# Designing a minibinder against a CENP-V/GFA domain-containing protein

Target, a CENP-V/GFA domain-containing protein: MRGECICGAIVFEVTGSLPGLYQCHCSICRKQGGSASNTGMIVAKGNFSWLSGQKNISSYVKESGFRSDFCSVCGAVVPNRFRDRPYVWVPAGALDDSEPLEIIAHICVGSKASWDKLIPKELAQYDSMPTLTELIDLVHLNTGS

Starting binder: GKYKEAAEKLANEVSDAVDKLIMKFAERDGRSKENVKKVMGFRDKLASVWDEIENEEMNEATLKDVKSELEEILAEAKRVLQ

Predicted complex (target, then binder):
């Protein structure tokens, strides 16, 4: 599965078994995407490759450890290392639509925007951020079974 | 092997503990370049340990080295970020 920024200057690839997606509703994630949430994929480093354009990546980092990498040409959010873990965070919106993906969990729903009323009740919902280990395990539950 | 799994388990525990300390630290203080550097310093140290675990052959000796590094990182994070 390939992904890219808006202008195509940055191109990447995700391989292997695809994990589930999650949506984070915290205020920082809403600001990063300019939307109701951030939809992310957490991919093991061995299943991720840059194909071109890494030199065009700019970064913003907060003291909380939040990181936003983006294309310096078009501003689109691109993948970055998932905190200190041997995983890459991938903005799901940057992926092509070549393989089926599913949102399996919502986190930080206690911080969601008041105008956002479309969270399916049957999916896992967490008021706040689970531990990073718990989140990684959650989105990979179906990748070995 | 069993040594890699043990290293990963401990690294997960320490990383989660340090993440909790960072979150509390960030809530308490306002934005500053010094605070970003402190947090990124711990992130970088932990990332290097994770890269060791992923890229190197784990045996009893390297597991001891990883444990020692993780314990030092956690102790320093408790001292600096609490």
């Amino acid at each position: 599965m390939r992904g890219e920024c808006i202008c195509g200057a940055i191109v990447f690839e995700v391989t292997g078994s695809l994990p589930g997606l999650y949506q984070c509703h915290c205020s920082i994630c809403r600001k990063q995407g300019g939307s109701a949430s951030n939809t992310g994929m957490i991919v093991a480093k061995g299943n991720f490759s840059w194909l071109s354009g890494q030199k065009n990546i700019s970064s913003y980092v907060k003291e909380s450890g939040f990181r936003s990498d983006f294309c310096s040409v078009c501003g689109a959010v691109v993948p970055n290392r998932f905190r200190d873990r041997p995983y890459v965070w991938v903005p799901a919106g940057a992926l092509d639509d070549s393989e089926p993906l599913e949102i399996i969990a919502h986190i930080c729903v206690g911080s969601k925007a008041s105008w956002d009323k479309l969270i399916p009740k049957e999916l896992a919902q967490y008021d706040s951020m689970p531990t990073l280990t718990e989140l990684i395990d959650l989105v990979h539950l179906n990748t070995g079974s | 092997g069993k040594y890699k799994e043990a290293a990963e388990k401990l690294a997960n525990e320490v990383s989660d503990a340090v993440d909790k300390l960072i979150m509390k630290f960030a809530e308490r203080d306002g934005r500053s370049k010094e605070n970003v550097k402190k947090v990124m310093g711990f992130r970088d140290k932990l990332a290097s340990v994770w890269d060791e675990i992923e890229n190197e052959e784990m045996n009893e000796a390297t597991l001891k080295d990883v444990k020692s590094e993780l314990e030092e990182i956690l102790a320093e994070a408790k001292r600096v970020l609490q």

Every structure and binding outcome here comes from computation rather than experimental measurement.

## Alanine 26 to leucine, valine 39 to glycine, alanine 47 to glutamate

What do these substitutions do to the starting binder, our template (the best design so far)?

Prediction: Predicted binding is much weaker, and the variant cannot be placed reliably on the target. In the template, Ala26 rests against target Glu63 and Ser64, Val39 meets Glu63, and Ala47 grazes target Arg81 and Asp84. Leucine may crowd its site, glycine may loosen the second helix, and glutamate may repel Asp84, but their effects cannot be separated.

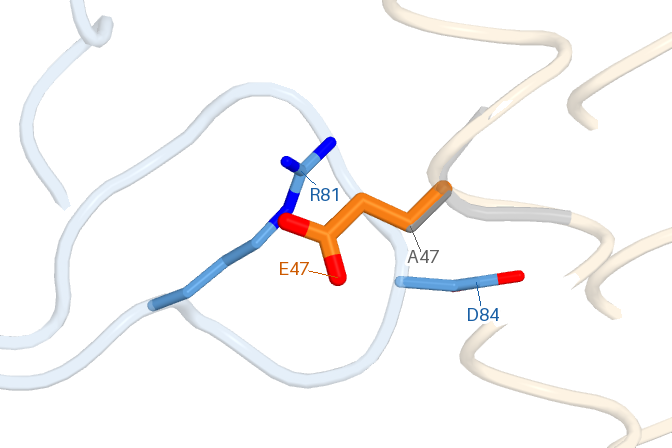
Alanine 47 to glutamate, overlaid on the template's pose, with the old side chain gray, the new one orange, and target Arg81 and Asp84 blue. Each close-up shows one of several predicted models, with close polar atoms joined by dashes; the text counts only contacts that most of the models share.

## Arginine 31 to lysine

Does it matter which positive side chain occupies this binder loop position?

Prediction: Predicted affinity is essentially unchanged, and the template stays. Lysine still lies against target Glu63 and adds a backbone hydrogen bond to it, but like arginine it holds a positive charge near target Lys62.

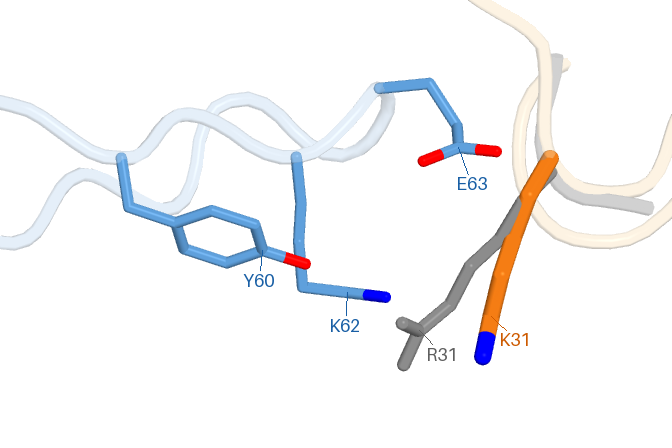
Arginine 31 to lysine, beside target Tyr60, Lys62 and Glu63.

## Glutamate 5 to lysine, methionine 23 to tyrosine, arginine 31 to lysine

What if that loop substitution comes with two in the first helix?

Prediction: Predicted affinity increases, and this variant becomes the template. The contacts do not explain why. Binder positions 5 and 23 have no lasting target contact before or after, and Lys31 only brushes target Glu63, though it no longer crowds the charge of target Lys62. Elsewhere, binder Val36 gains contact with target Val61, while binder Asp16 loses its hydrogen bond to the backbone of target Thr133.

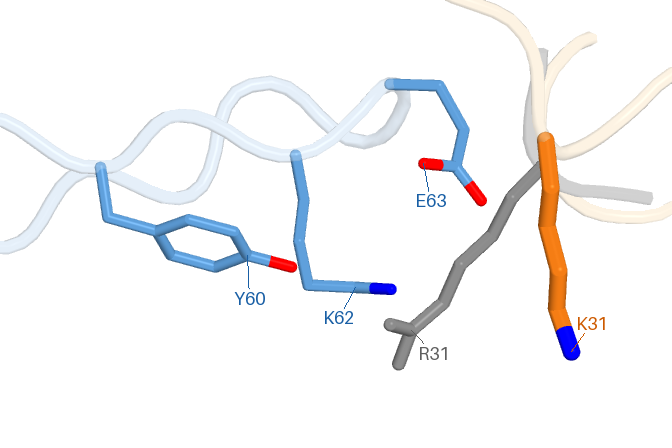
Arginine 31 to lysine in this variant, with target Tyr60, Lys62 and Glu63.

## Arginine 43 to threonine

How does a short, neutral side chain fare midway along the second helix?

Prediction: The substitution is predicted to boost binding, and it is carried forward. Binder Arg43 lies against target Gly65, Arg83 and Asp84, placing its positive charge close to that of Arg83. Threonine still touches Arg83 and Asp84, so relief of repulsion is the likely benefit.

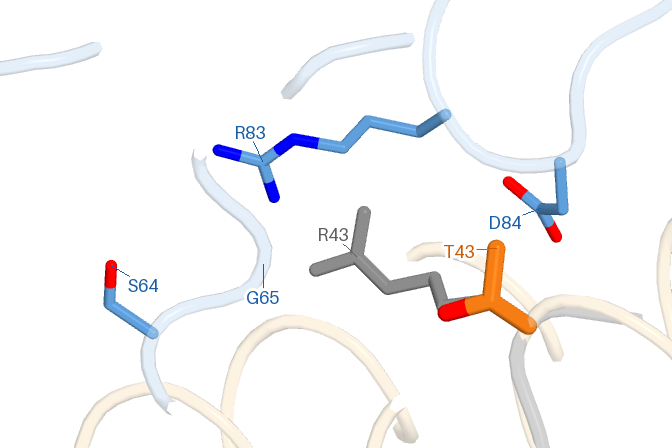
Arginine 43 to threonine, among target Ser64, Gly65, Arg83 and Asp84.

## Alanine 26 to glycine, asparagine 35 to tyrosine, leucine 46 to glutamate

What follows from removing a methyl group while adding a ring and an acid?

Prediction: There is a large predicted loss, with no dependable bound arrangement. The template's Ala26 contacts target Glu63 and Ser64, its Asn35 skims Glu63, and its Leu46 leans on target Asp84. Glutamate may repel Asp84 and glycine may destabilize the first helix, though no single cause is isolated.

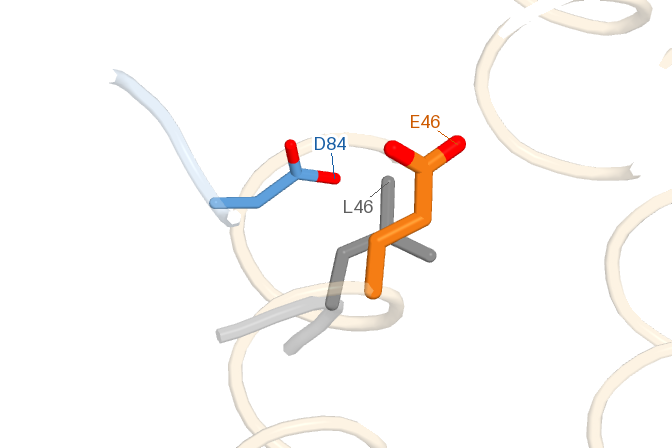
Leucine 46 to glutamate, next to target Asp84.

## Aspartate 51 to glutamine

Can a neutral amide stand in for this acid?

Prediction: Predicted affinity is lower. Binder Asp51 forms salt bridges with target Lys45 and Arg81, whereas glutamine makes no persistent contact. Binder Asp44 picks up a bridge to Arg81, apparently without making up the difference. This basic patch seems to favor a negative charge at position 51.

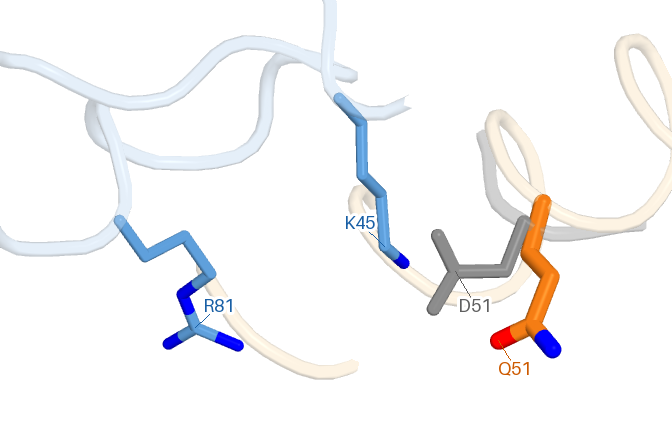
Aspartate 51 to glutamine, with target Lys45 and Arg81.

## Valine 36 to alanine, alanine 47 to methionine, glutamate 54 to phenylalanine

What happens when hydrophobic bulk shifts along the second helix?

Prediction: Predicted affinity decreases sharply. Binder Val36 spans target Val61, Lys62 and Glu63, while alanine reaches only Glu63. Methionine adds contact with target Arg81, and phenylalanine with target Lys45, but binder Ser15, Val39 and Met40 all lose packing. The added bulk may disturb the fit elsewhere, so new contacts need not mean a better interface.

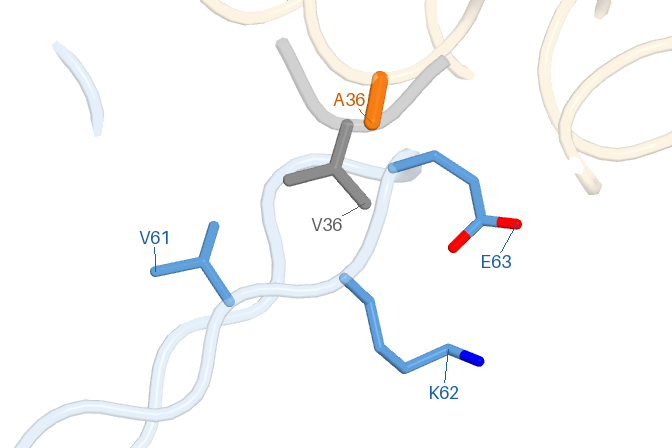
Valine 36 to alanine, facing target Val61, Lys62 and Glu63.

## Serine 15 to tyrosine

Does it matter whether this hydroxyl sits on a short side chain or a ring?

Prediction: Tyrosine is predicted to diminish binding greatly, and no convincing complex emerges. Binder Ser15 hydrogen-bonds to target Asp84 and nestles against target Arg85. A ring probably cannot fit so close to that loop, and its hydroxyl would reach too far to replace serine's.

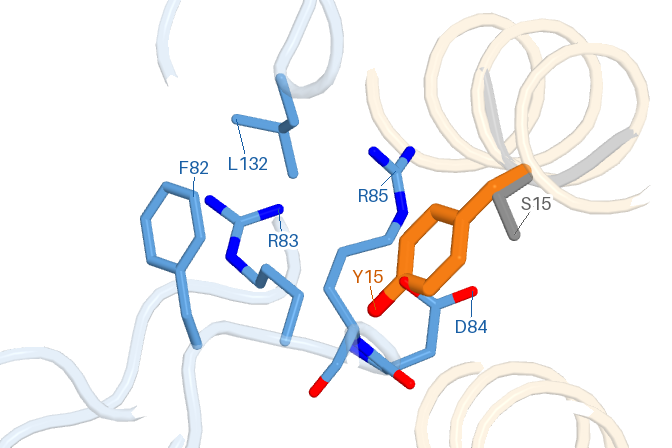
Serine 15 to tyrosine, overlaid on the template's pose near target Asp84, Arg85 and Leu132.

## Asparagine 12 to leucine

How does a nonpolar side chain of similar size compare?

Prediction: Predicted binding is weaker. Both binder residues touch target Thr133, but only asparagine hydrogen-bonds to it. The comparison suggests that the polar bond contributes something that shape alone does not.

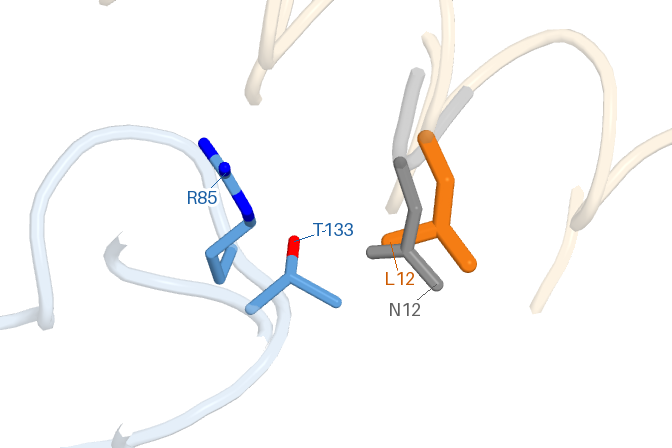
Asparagine 12 to leucine, beside target Arg85 and Thr133.

## Isoleucine 22 to lysine, alanine 26 to glycine, lysine 31 to arginine

What comes of changing three binder residues that face one target loop?

Prediction: Predicted affinity is far lower. Binder Ile22 sits against target Ser64, and binder Ala26 against both Ser64 and Glu63, but their replacements hardly reach that loop. Arginine keeps the Glu63 contact while bringing like charge near target Lys62, and binder Val36 and Thr43 also lose packing. A looser fit is a plausible cause.

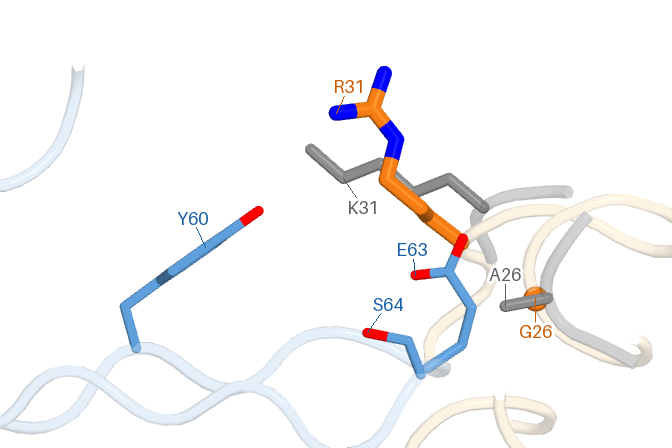
Lysine 31 to arginine and alanine 26 to glycine, around target Tyr60, Glu63 and Ser64.

## Lysine 31 to glutamine, glutamate 54 to arginine

What if the binder loop gives up a charge and the second helix reverses one?

Prediction: The predicted loss is large, and the variant's placement is uncertain. In the template, Lys31 touches target Glu63 and Glu54 touches target Pro86. The new arginine may be repelled by target Lys45 and Arg81, although glutamine could also contribute.

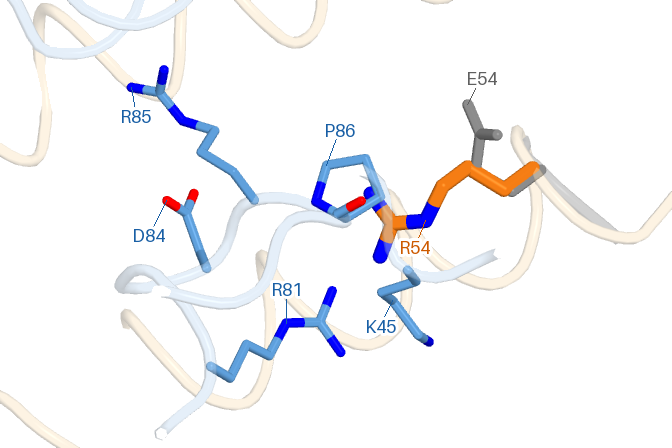
Glutamate 54 to arginine, overlaid on the template's pose near target Lys45, Arg81 and Pro86.

## Asparagine 12 to threonine, alanine 26 to glutamine

How does the first helix respond to these polar replacements?

Prediction: Predicted binding is far weaker. Threonine touches target Thr133 without asparagine's hydrogen bond, as leucine does. Glutamine, despite its length, trades alanine's packing on target Glu63 and Ser64 for a glancing contact with Ser64. Binder Val36 and Thr43 lose contacts too, perhaps because glutamine pushes the surfaces apart.

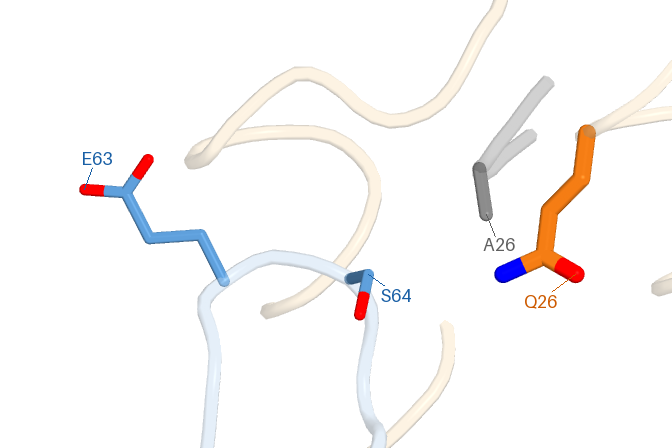
Alanine 26 to glutamine, opposite target Glu63 and Ser64.

## Leucine 46 to histidine

What does a hydrogen-bonding ring do beside a target acid?

Prediction: Predicted affinity decreases steeply. Histidine keeps leucine's contact with target Asp84 and even adds a hydrogen bond, so the contacts do not account for the result. Leucine may instead matter for the binder's own helix or core.

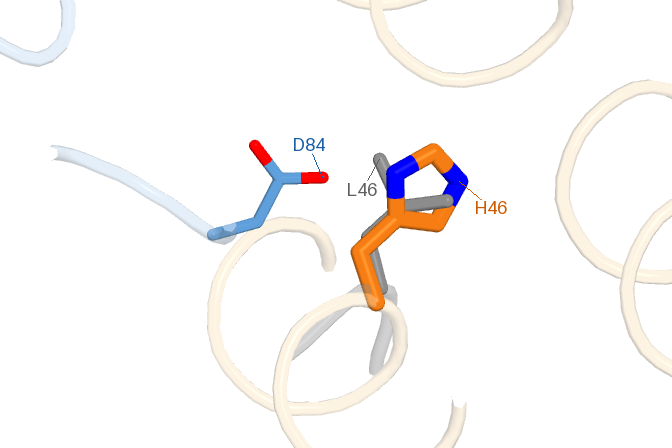
Leucine 46 to histidine, next to target Asp84.

## Lysine 31 to isoleucine, aspartate 51 to threonine

Can branched, neutral side chains replace these charged ones?

Prediction: The pair is predicted to diminish binding severely, leaving no trustworthy model of the complex. The template's Lys31 meets target Glu63, and its Asp51 bridges target Lys45 and Arg81. Threonine cannot form those salt bridges, which probably explains part of the loss, while isoleucine's share is unknown.

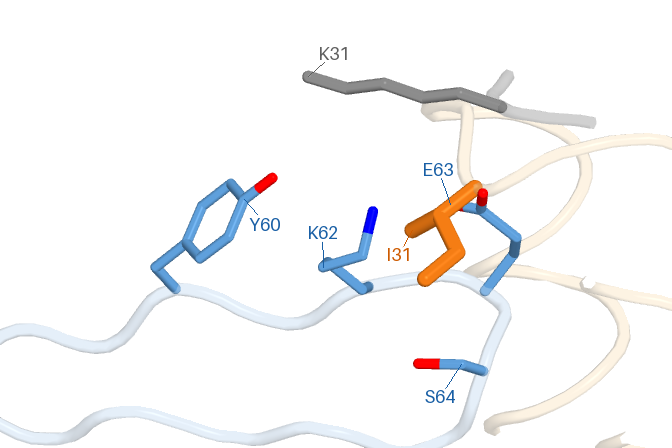
Lysine 31 to isoleucine, overlaid on the template's pose near target Lys62, Glu63 and Ser64.

## Leucine 46 to tyrosine

How does a larger aromatic side chain behave at this position?

Prediction: Predicted affinity is much lower, and the binder finds no well-defined position. Tyrosine may be too bulky for the space leucine fills beside target Asp84. Together with the glutamate and histidine variants, this suggests a preference for an aliphatic side chain, despite the charged neighbor.

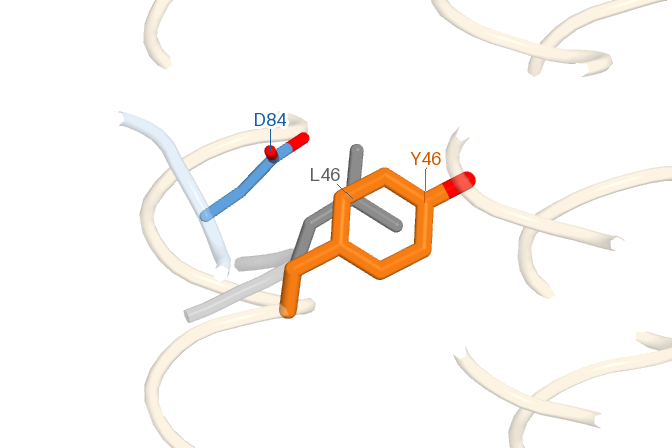
Leucine 46 to tyrosine, beside target Asp84.

## Glycine 30 to proline, lysine 31 to proline

What is the effect of stiffening the binder loop?

Prediction: The result is a predicted loss. Position 30 only grazes target Glu63 either way, while Pro31 gives up most of lysine's contact with it. Binder Asn35 gains packing and a hydrogen bond with Glu63, but these seem not to offset the lost contact or possible loop strain.

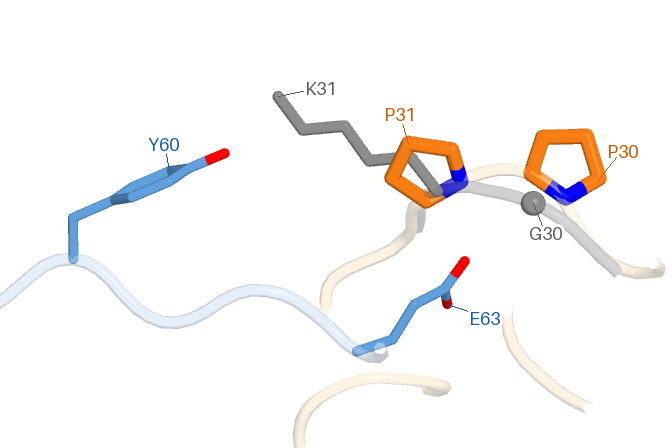
Lysine 31 to proline and glycine 30 to proline, near target Tyr60 and Glu63.

## Lysine 31 to histidine, asparagine 55 to aspartate

What about a polar ring in the loop and another acid on the second helix?

Prediction: Predicted binding is stronger, and this variant becomes the template. Histidine keeps lysine's contact with target Glu63 and adds both backbone and side-chain hydrogen bonds to it. Binder Asn55 has no stable target partner, whereas aspartate forms a salt bridge with target Lys45. Both substitutions plausibly help, but neither is tested alone.

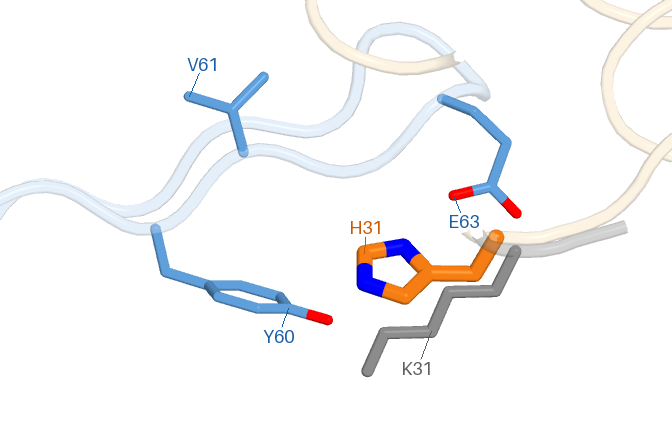
Lysine 31 to histidine, with target Tyr60, Val61 and Glu63.

## What the predictions favor

This last template is the best design overall, with far higher predicted affinity than the starting binder. It carries glutamate 5 to lysine, methionine 23 to tyrosine, arginine 31 to histidine (by way of lysine), arginine 43 to threonine and asparagine 55 to aspartate.

Final binder: GKYKKAAEKLANEVSDAVDKLIYKFAERDGHSKENVKKVMGFTDKLASVWDEIEDEEMNEATLKDVKSELEEILAEAKRVLQ

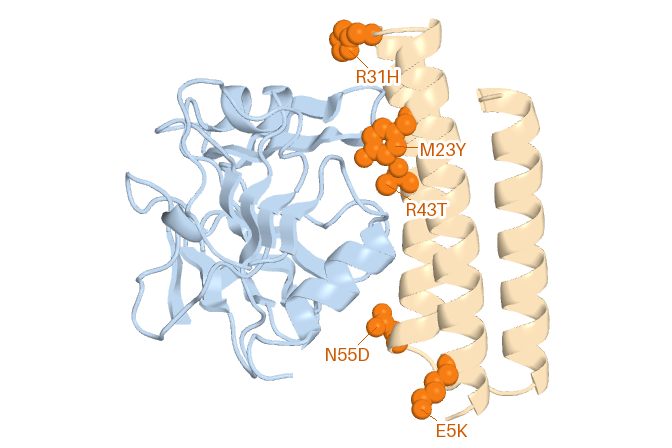
The final complex, with the target pale blue, the binder pale orange, and side chains that differ from the start as orange spheres.

Along target Val61 to Ser64, the predictions favor close nonpolar packing from binder Ile22, Ala26, Val36, Val39 and Met40, with His31 hydrogen-bonding to target Glu63. Every variant that enlarges or shrinks Ala26 shows a large predicted loss, though always alongside other substitutions.

Around target Arg83 to Pro86, they favor a small polar Ser15, a neutral Thr43 and an aliphatic Leu46 on the binder. Binder Ala47, Trp50 and Glu54 also lie against this loop, though none is tested alone. Nearby, binder Asn12 and Asp16 hydrogen-bond to target Thr133, and binder Asp16 and Asp19 pair with target Arg85. Opposite target Lys45 and Arg81, acids are favored, most clearly binder Asp51 and probably Asp55.

The predictions argue against positive charge facing the target's basic residues, rings at binder positions 15 and 46, and giving up the hydrogen bond of Asn12 or the salt bridges of Asp51.